# Reshaping a nanobody interface on TrmO

The starting design was a 123-residue nanobody modelled against the bacterial tRNA methyltransferase TrmO. All structures and binding outcomes described here were computed rather than measured.

Target sequence: MIKFSEIGKAMTEFESVDGVPLQGYGISDSRGTIVLFDDYAEGLQDIEGFSHLYLLFHLHRSNNHSLKVKPFLDTQERGVFATRSPRRPNPLGLTIVQLERREGNVLHVRGLDLLNGTPIIDIKPYIQAFDNVQGTRDGWYLQGMNPHQTLSDERFK

Starting nanobody: EVQLVESGGGLVQPGRSLTLSCAASGFTISSYNVGWYRQAPGKQRELVAAIVGGGTRYADSVKGRFTISRDNAKNSIYLQMNSLRPEDTALYYCAIAPIRRSYTPSEGDLVYWGQGTQVTVSS

Co-folded model of the target and the binder:
């Protein structure tokens, strides 16, 4: 058995009522905070030197899983590991946010599209020298794209 | 409040065309992935067409005959249905989902469905 401790929570305007989000937001401009519990706050020393952070979080609303899933607005089943579906064996998520400022145990971030109260398990800096992978393929995710249009994540521009 | 209203359905002969419209109010569709689903009697709701991340997706059964589009200025989503067949008979729903990078959307992330518009294709 592998166990992790929650170190804090994501605080956003995204609420859920019986599994239905109350609002939708744009991808790259949603703001929120990551509030660390006091026991972990000194781990934020030097965090302000990084503009972008990985968040490892718990998809705490998931109570089932499957090795194959059909994403919403998709025509095909996909292997769960080729998706970001919460219906996975370990309901963990990974995302990148932009750090705007720190106030004590609170990180003010952009690009945070998690449900309010999402448990945060870990934080790591994004390091461009190691992490910036070029020339990638997006598999089924961008299938059907017009070759003159490209979806991009504005957090990396 | 937030509404999606489908229109444009009706009774048509095989081989004819229809254009379905979905007017959104109370929010801006440009912040959402959008799609059309259909449900024939006794069947599960199935995706017909979607616009996701600037790309389009189509069910194999409608590919080449149906075209999804959106007009952000009119806050509307369209489905052009050409060469209609009896098996296209169904209640057609527009649907929207929030754009999320942190996870793949699921049914729990569906914010809004319309009430549906009936399309009946018969001779």
């Amino acid at each position: 058995m592998i166990k992790f401790s929650e170190i804090g929570k994501a605080m956003t305007e995204f609420e859920s009522v019986d599994g239905v989000p109350l609002q939708g937001y744009g991808i790259s401009d949603s703001r929120g905070t990551i509030v660390l519990f006091d026991d972990y706050a000194e781990g934020l020393q030097d965090i302000e030197g990084f503009s972008h952070l990985y968040l490892l979080f718990h998809l705490h609303r998931s109570n089932n899983h499957s090795l194959k899933v059909k994403p919403f607005l998709d025509t095909q089943e996909r292997g769960v590991f080729a998706t970001r579906s919460p219906r996975r064996p370990n309901p963990l998520g990974l995302t990148i946010v932009q750090l705007e400022r720190r106030e004590g145990n609170v990180l003010h971030v952009r690009g945070l599209d998690l449900l309010n109260g999402t448990p945060i398990i870990d934080i790591k800096p994004y390091i461009q020298a190691f992490d910036n992978v070029q020339g990638t393929r997006d598999g089924w995710y961008l299938q059907g794209m017009n070759p003159h249009q490209t979806l991009s994540d504005e957090r990396f521009k | 409040e937030v509404q999606l209203v489908e229109s444009g359905g009706g009774l048509v002969q095989p081989g004819r065309s229809l254009t379905l419209s979905c007017a959104a109010s109370g929010f801006t569709i440009s912040s959402y992935n959008v799609g059309w689903y259909r449900q024939a009697p006794g069947k599960q709701r199935e995706l017909v067409a979607a616009i996701v991340g600037g790309g389009t997706r189509y069910a194999d059964s409608v590919k080449g005959r149906f075209t999804i589009s959106r007009d952000n200025a009119k806050n509307s989503i369209y489905l052009q249905m050409n060469s209609l067949r009896p098996e296209d008979t169904a209640l057609y729903y527009c649907a929207i989902a929030p754009i999320r990078r942190s996870y793949t959307p699921s049914e729990g992330d569906l914010v809004y469905w319309g009430q549906g518009t009936q399309v009946t294709v018969s001779s």

Numbering runs sequentially along each chain, without an antibody scheme. The nanobody sat on two main patches. Its Tyr37, Leu47, Ala50, Val52, Ala95, Ala97 and Trp113 gathered around target Phe72 and Leu73. Its CDR3 loop, from Arg100 to Thr104, formed hydrogen bonds with target Ile27, Arg84, Thr95 and Asp113. Each new design was made from the best one so far, called the current lead, and compared with it.

## 1. V111G

The V111G variant gave a gain in predicted affinity and became the current lead. In CDR3, Val111 had only grazed target Val20, and Gly111 only grazed target Phe72. Elsewhere, nanobody Val52, Ile96 and Thr104 gained packing against target Tyr141, Pro21 and Thr83, respectively. The small, flexible glycine may have let the loop settle more closely.

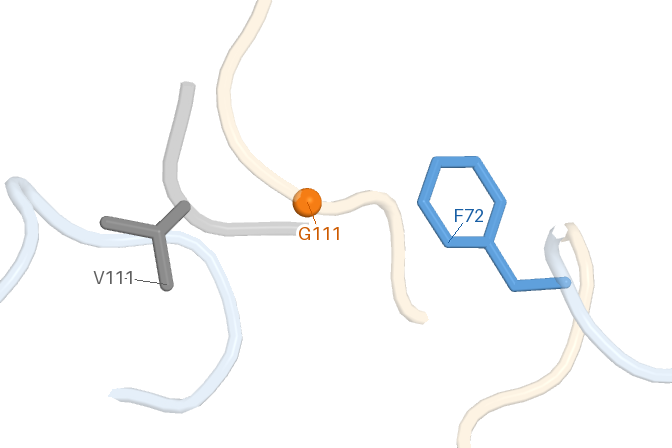
V111G near target Phe72, with the old binder laid onto the new pose, the old side chain gray, the new residue orange and the target blue. Throughout, dashed lines are the polar contacts of just the one model drawn; the text counts only contacts that most of the models share.

## 2. Y32F, G35M and R101Q

With Y32F, G35M and R101Q, predicted binding was greatly weakened, and the design was dropped. In CDR1, Tyr32 had hydrogen-bonded to the backbone of target Leu22, and Gly35 had lain beside target Leu73. In CDR3, Arg101 had bonded to target Arg84, Gly111 and Asp113. The mutant could not be placed reliably, so the cause remained uncertain, though methionine may have crowded the space left by glycine.

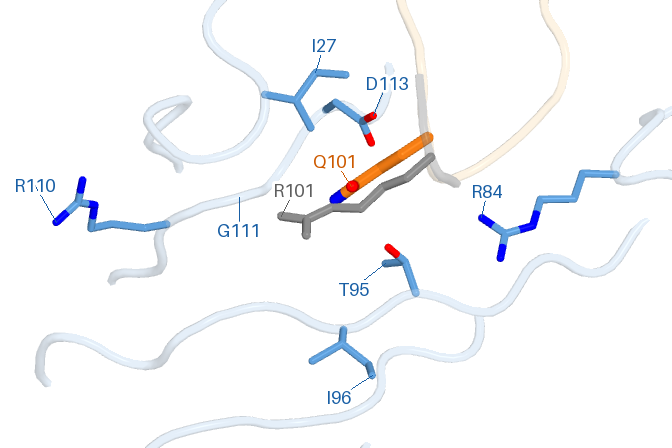
R101Q with target residues including Arg84, Thr95, Gly111 and Asp113.

## 3. A97V

When A97V was introduced, modelled binding declined sharply, so alanine stayed. Ala97 in CDR3 had rested against target Phe72, and the valine design yielded no trustworthy complex. Valine adds just two methyl groups, but a snug contact may have no room for a branched side chain.

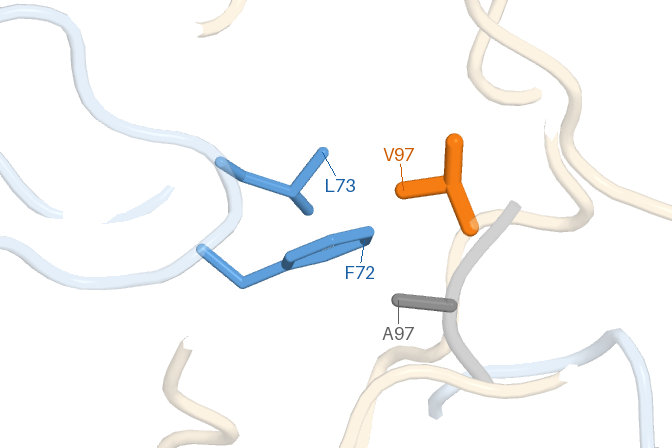
A97V with target Phe72 and Leu73.

## 4. E107Y

The predicted effect of E107Y on binding was negative, and it was not kept. Glu107 in CDR3 had held target Lys70 through a salt bridge and a backbone hydrogen bond. Tyrosine instead lay against target Leu59, Arg61 and Leu115. The nanobody shifted, and its Arg101 lost a backbone bond to target Asp113. The new packing apparently did not repay the lost polar contacts.

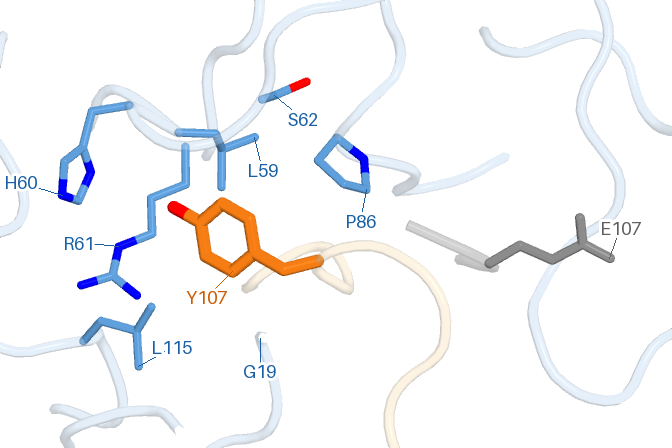
E107Y near target Leu59, Arg61 and Leu115, with the old binder laid onto the new pose.

## 5. G35W

The G35W variant showed a large loss of predicted affinity and was discarded. Gly35 had lightly touched target Leu73, and with tryptophan no dependable binding arrangement emerged. Together with design 2, this suggested that bulk here obstructs the space receiving target Phe72 and Leu73.

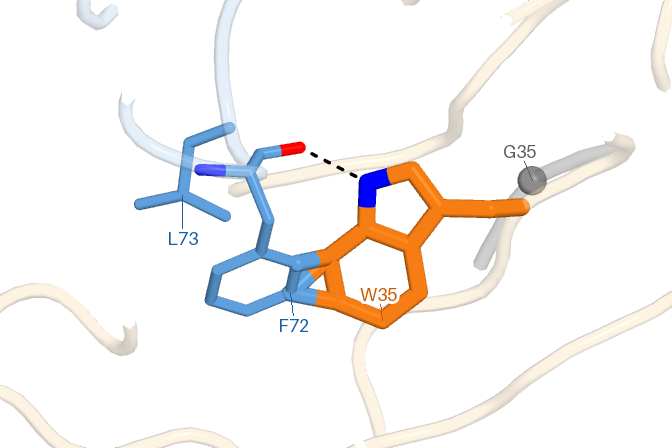
G35W with target Phe72 and Leu73.

## 6. S31I, I99L and D109E

The combination of S31I, I99L and D109E was predicted to bind more weakly than the current lead, which stood. Ile31 in CDR1 packed more fully on target Tyr25 than serine had, while CDR3 position 99 still only brushed target Ile27. Nanobody Asp109 had formed a salt bridge with target Arg87, whereas the longer glutamate lay on target Pro86. Keeping a charge need not preserve its pairing, although the decline could not be assigned to one mutation.

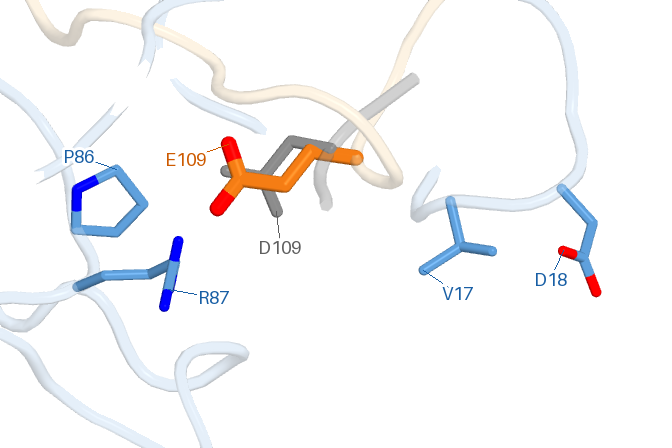
D109E with target Val17, Asp18, Pro86 and Arg87.

## 7. A59M

With A59M added, computed binding held roughly steady, and the current lead was retained. Both side chains at this CDR2 position merely skimmed target Thr75. Nanobody Glu107 lost its salt bridge and backbone bond to target Lys70 at no clear cost, suggesting that their loss alone did not explain design 4.

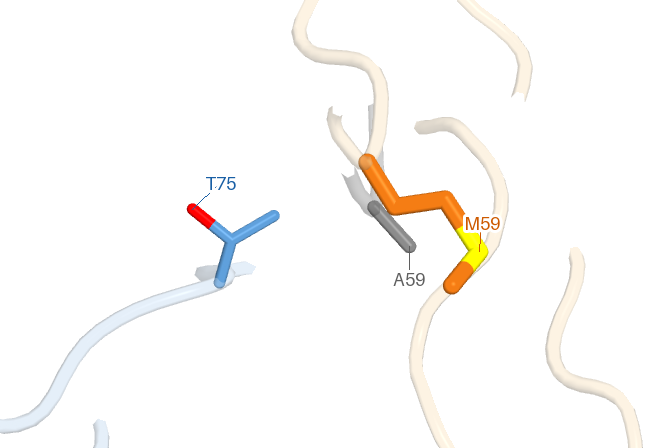
A59M beside target Thr75.

## 8. G55I, R100K and D109I

The joint effect of G55I, R100K and D109I on predicted binding was negative, and none was kept. Ile55 in CDR2 gained packing on target Gln143, and Ile109 met target Tyr25 but could not form the salt bridge to target Arg87. Nanobody Arg100 had rested on target Asp113, while lysine, lacking arginine's flat guanidinium group, found no lasting partner. The pose shifted and neighboring CDR3 contacts were lost, plausibly outweighing the added packing.

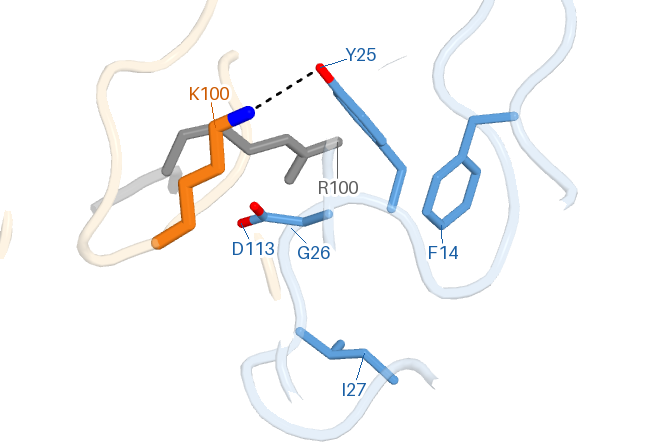
R100K with target residues including Phe14, Ile27 and Asp113.

## 9. G53L and S106E

The variant carrying G53L and S106E gained predicted affinity and became the current lead. Both original residues had made only glancing contacts. Leu53 in CDR2 now hydrogen-bonded through its backbone to target Tyr141. Glu106 in CDR3 packed on target Val69, hydrogen-bonded to target Ser85 and took over the salt bridge to target Arg87 from nanobody Asp109. An acid seemed well suited beside that arginine, but either mutation could have supplied the gain.

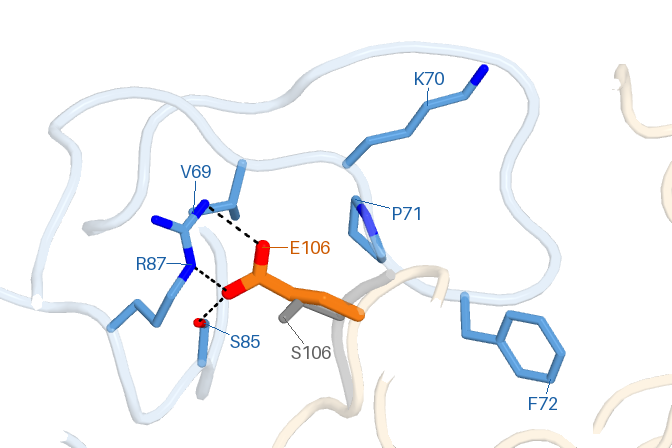
S106E with target residues including Val69, Ser85 and Arg87.

## 10. Y32F

For Y32F alone, predicted binding was essentially unchanged, and the current lead stayed. Removing the hydroxyl removed the hydrogen bond to the backbone of target Leu22, and contact with target Pro21 loosened. These contacts appeared dispensable, making Y32F an unlikely sole cause of the loss in design 2.

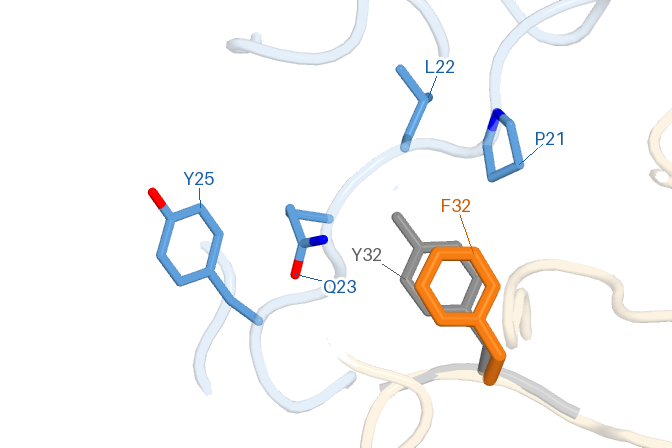
Y32F with target Pro21, Leu22, Gln23 and Tyr25.

## 11. R101H

When R101H entered the current lead, modelled binding held about steady, and the mutation was not adopted. Histidine preserved arginine's backbone bonds to target Arg84 and Asp113 and its side-chain bond to target Gly111. It exchanged a bond to target Ile96 for one to target Thr95. Another hydrogen-bond donor could apparently do similar work here.

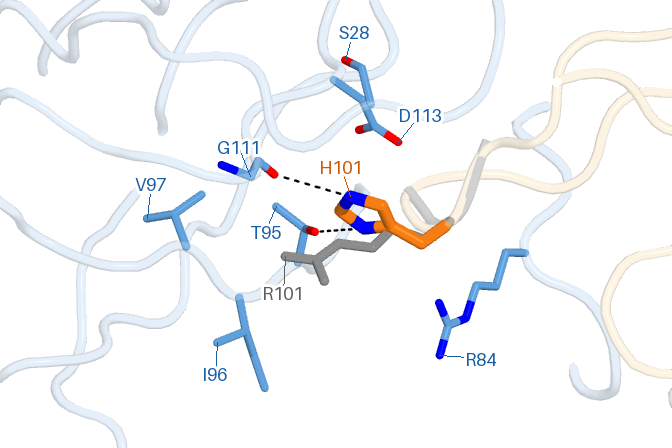
R101H with target residues including Arg84, Thr95, Gly111 and Asp113.

## 12. F27T and I96L

The predicted effect of F27T with I96L was neutral, and neither was carried forward. Phe27 in CDR1 and Ile96 in CDR3 had both leaned on target Pro21, and neither replacement did. Nanobody Ala97 gained contact with target Leu73. Either the proline contacts contributed little or the new packing compensated.

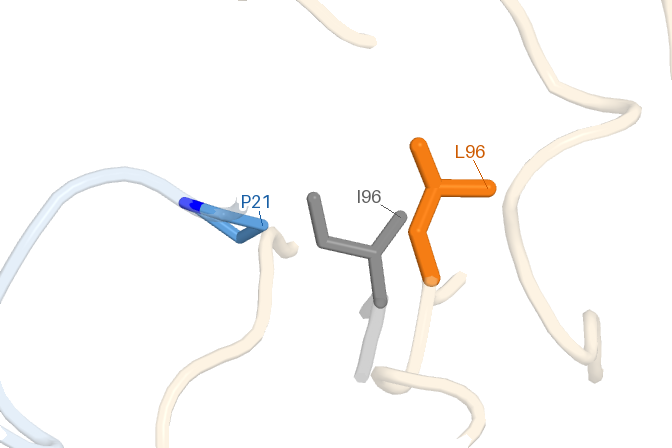
I96L with target Pro21.

## 13. T28S, Y32F and T104D

Combining T28S, Y32F and T104D raised predicted affinity, making this design the current lead. In CDR1, Ser28 made no lasting contact, and Phe32 moved onto target Gln23 and Gly24. In CDR3, Asp104 kept threonine's hydrogen bonds to target Arg84 and added others to target Ser85 and Tyr141.

The pose shifted, bringing nanobody Leu53 against target Leu142 and Thr150 while nanobody Pro105 left target Phe72. The richer bonding of Asp104 offered a plausible explanation, especially as Y32F alone had been neutral, but T104D was never tested separately.

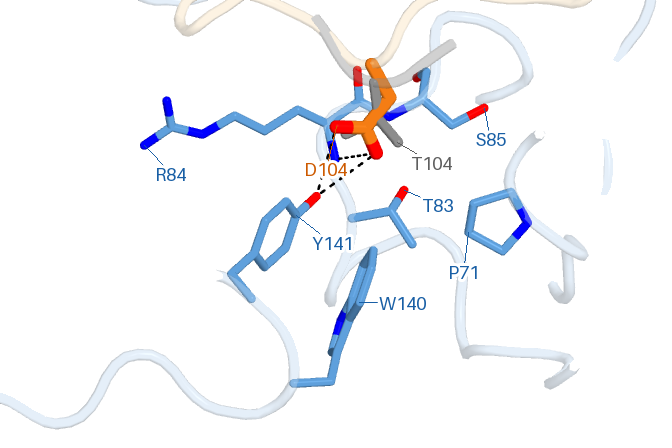
T104D with target residues including Arg84, Ser85 and Tyr141.

## 14. S30F

S30F left predicted binding about level with the current lead and was set aside. Ser30 in CDR1 had no stable partner, and phenylalanine only just reached target Phe156. A large hydrophobic group probably offers little unless it is buried against something.

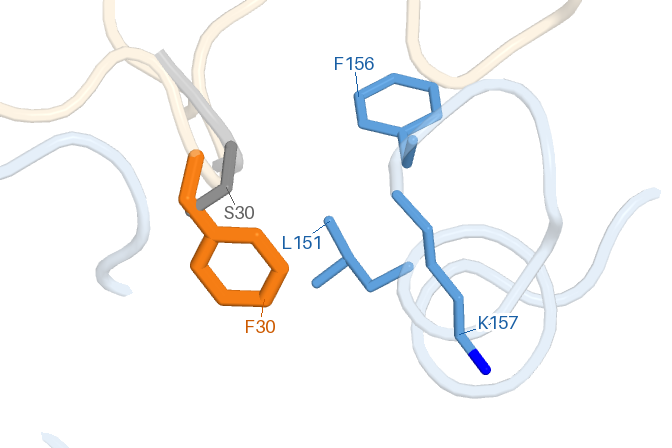
S30F with target Leu151, Phe156 and Lys157.

## 15. I99A and R101N

When I99A and R101N were introduced, computed binding declined, and both were rejected. Nanobody Ala99 touched target Tyr25 but lost isoleucine's packing on target Ile27 and its backbone bond to target Gly26. Nanobody Asn101 kept the main-chain bonds but lost arginine's bonds to target Ile27, Thr95, Ile96 and Gly111. One or both shorter side chains probably lacked the necessary reach.

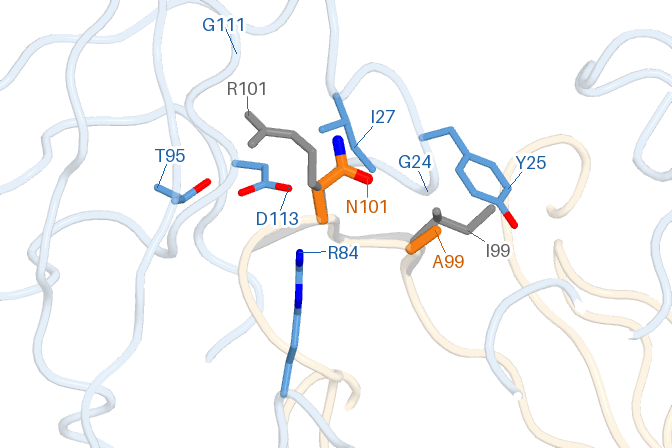
R101N and I99A with target residues including Tyr25, Ile27, Thr95 and Asp113.

## 16. P98E and Y103G

The effect of P98E and Y103G on predicted binding was strongly negative, so the current lead stood. In CDR3, Glu98 made new hydrogen bonds to target Leu22 and Gln23, but Gly103 gave up tyrosine's packing on target Leu59 and Leu114. Nanobody Ile99 also lost its hold on target Gly24, Gly26 and Ile27. Beyond the missing ring, removing a proline and adding a glycine may have left the loop too flexible.

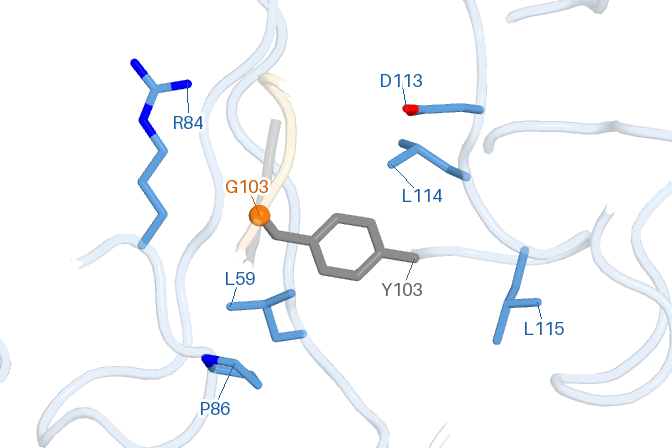
Y103G with target residues including Leu59, Arg84 and Leu114.

## 17. F32M, I96L and A97P

The variant with F32M, I96L and A97P suffered a large loss of predicted affinity and was dropped. Nanobody Met32 only brushed the residues phenylalanine had covered, and Leu96 had no consistent contact. Pro97 still met target Phe72 and Leu73, but nanobody Tyr37 and Ala50 lost their contacts with that leucine. Proline may have distorted this patch, consistent with the sensitivity seen for A97V, though the other mutations could have contributed.

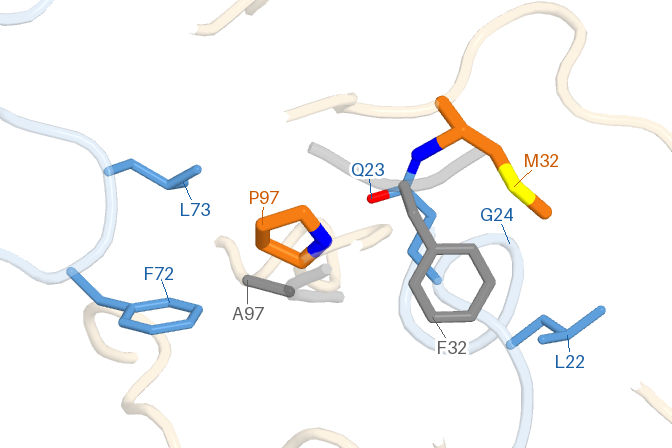
F32M and A97P with target Leu22, Gln23, Gly24, Phe72 and Leu73.

## The resulting design and what TrmO favors

Design 13 was the best overall, with predicted binding far better than that of the start and a confidently modelled interface. It carried T28S, Y32F, G53L, T104D, S106E and V111G.

Final nanobody: EVQLVESGGGLVQPGRSLTLSCAASGFSISSFNVGWYRQAPGKQRELVAAIVLGGTRYADSVKGRFTISRDNAKNSIYLQMNSLRPEDTALYYCAIAPIRRSYDPEEGDLGYWGQGTQVTVSS

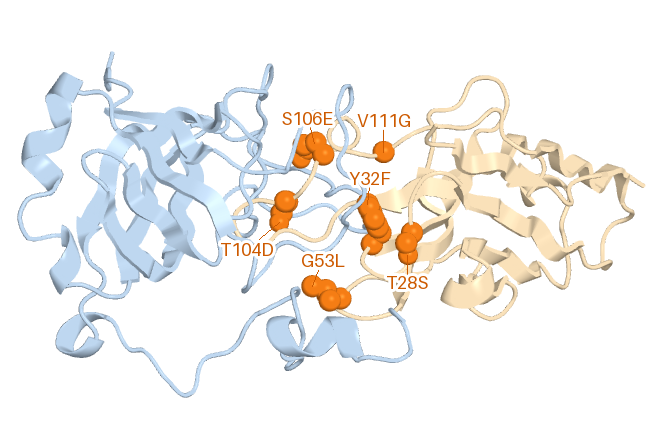
The final complex, with TrmO pale blue, the nanobody pale orange and side chains that differ from the start as orange spheres.

The predictions favored a close hydrophobic fit around target Phe72 and Leu73, supplied by nanobody Tyr37, Leu47, Ala50, Val52 and Trp113, with Gly35 and Ala97 kept small. In CDR3, they favored hydrophobic Ile99 and aromatic Tyr103 flanking a polar stretch directed at target Thr95 and Asp113: arginine at 100, arginine or histidine at 101, and serine at 102.

Glycine at 111 improved predicted binding by itself. Acids at 104 and 106, facing target Arg84 to Arg87, and leucine at 53, beside target Leu142, Thr150 and Phe156, were favored as parts of combinations. Nanobody positions 27, 30 and 59 tolerated the substitutions tried without benefiting.

The predictions argued against bulk at 35, valine or proline at 97, and tyrosine at 107. They also disfavored combinations that trimmed the CDR3 side chains at 99, 100, 101 or 103 enough to lose their contacts, even when new packing appeared elsewhere.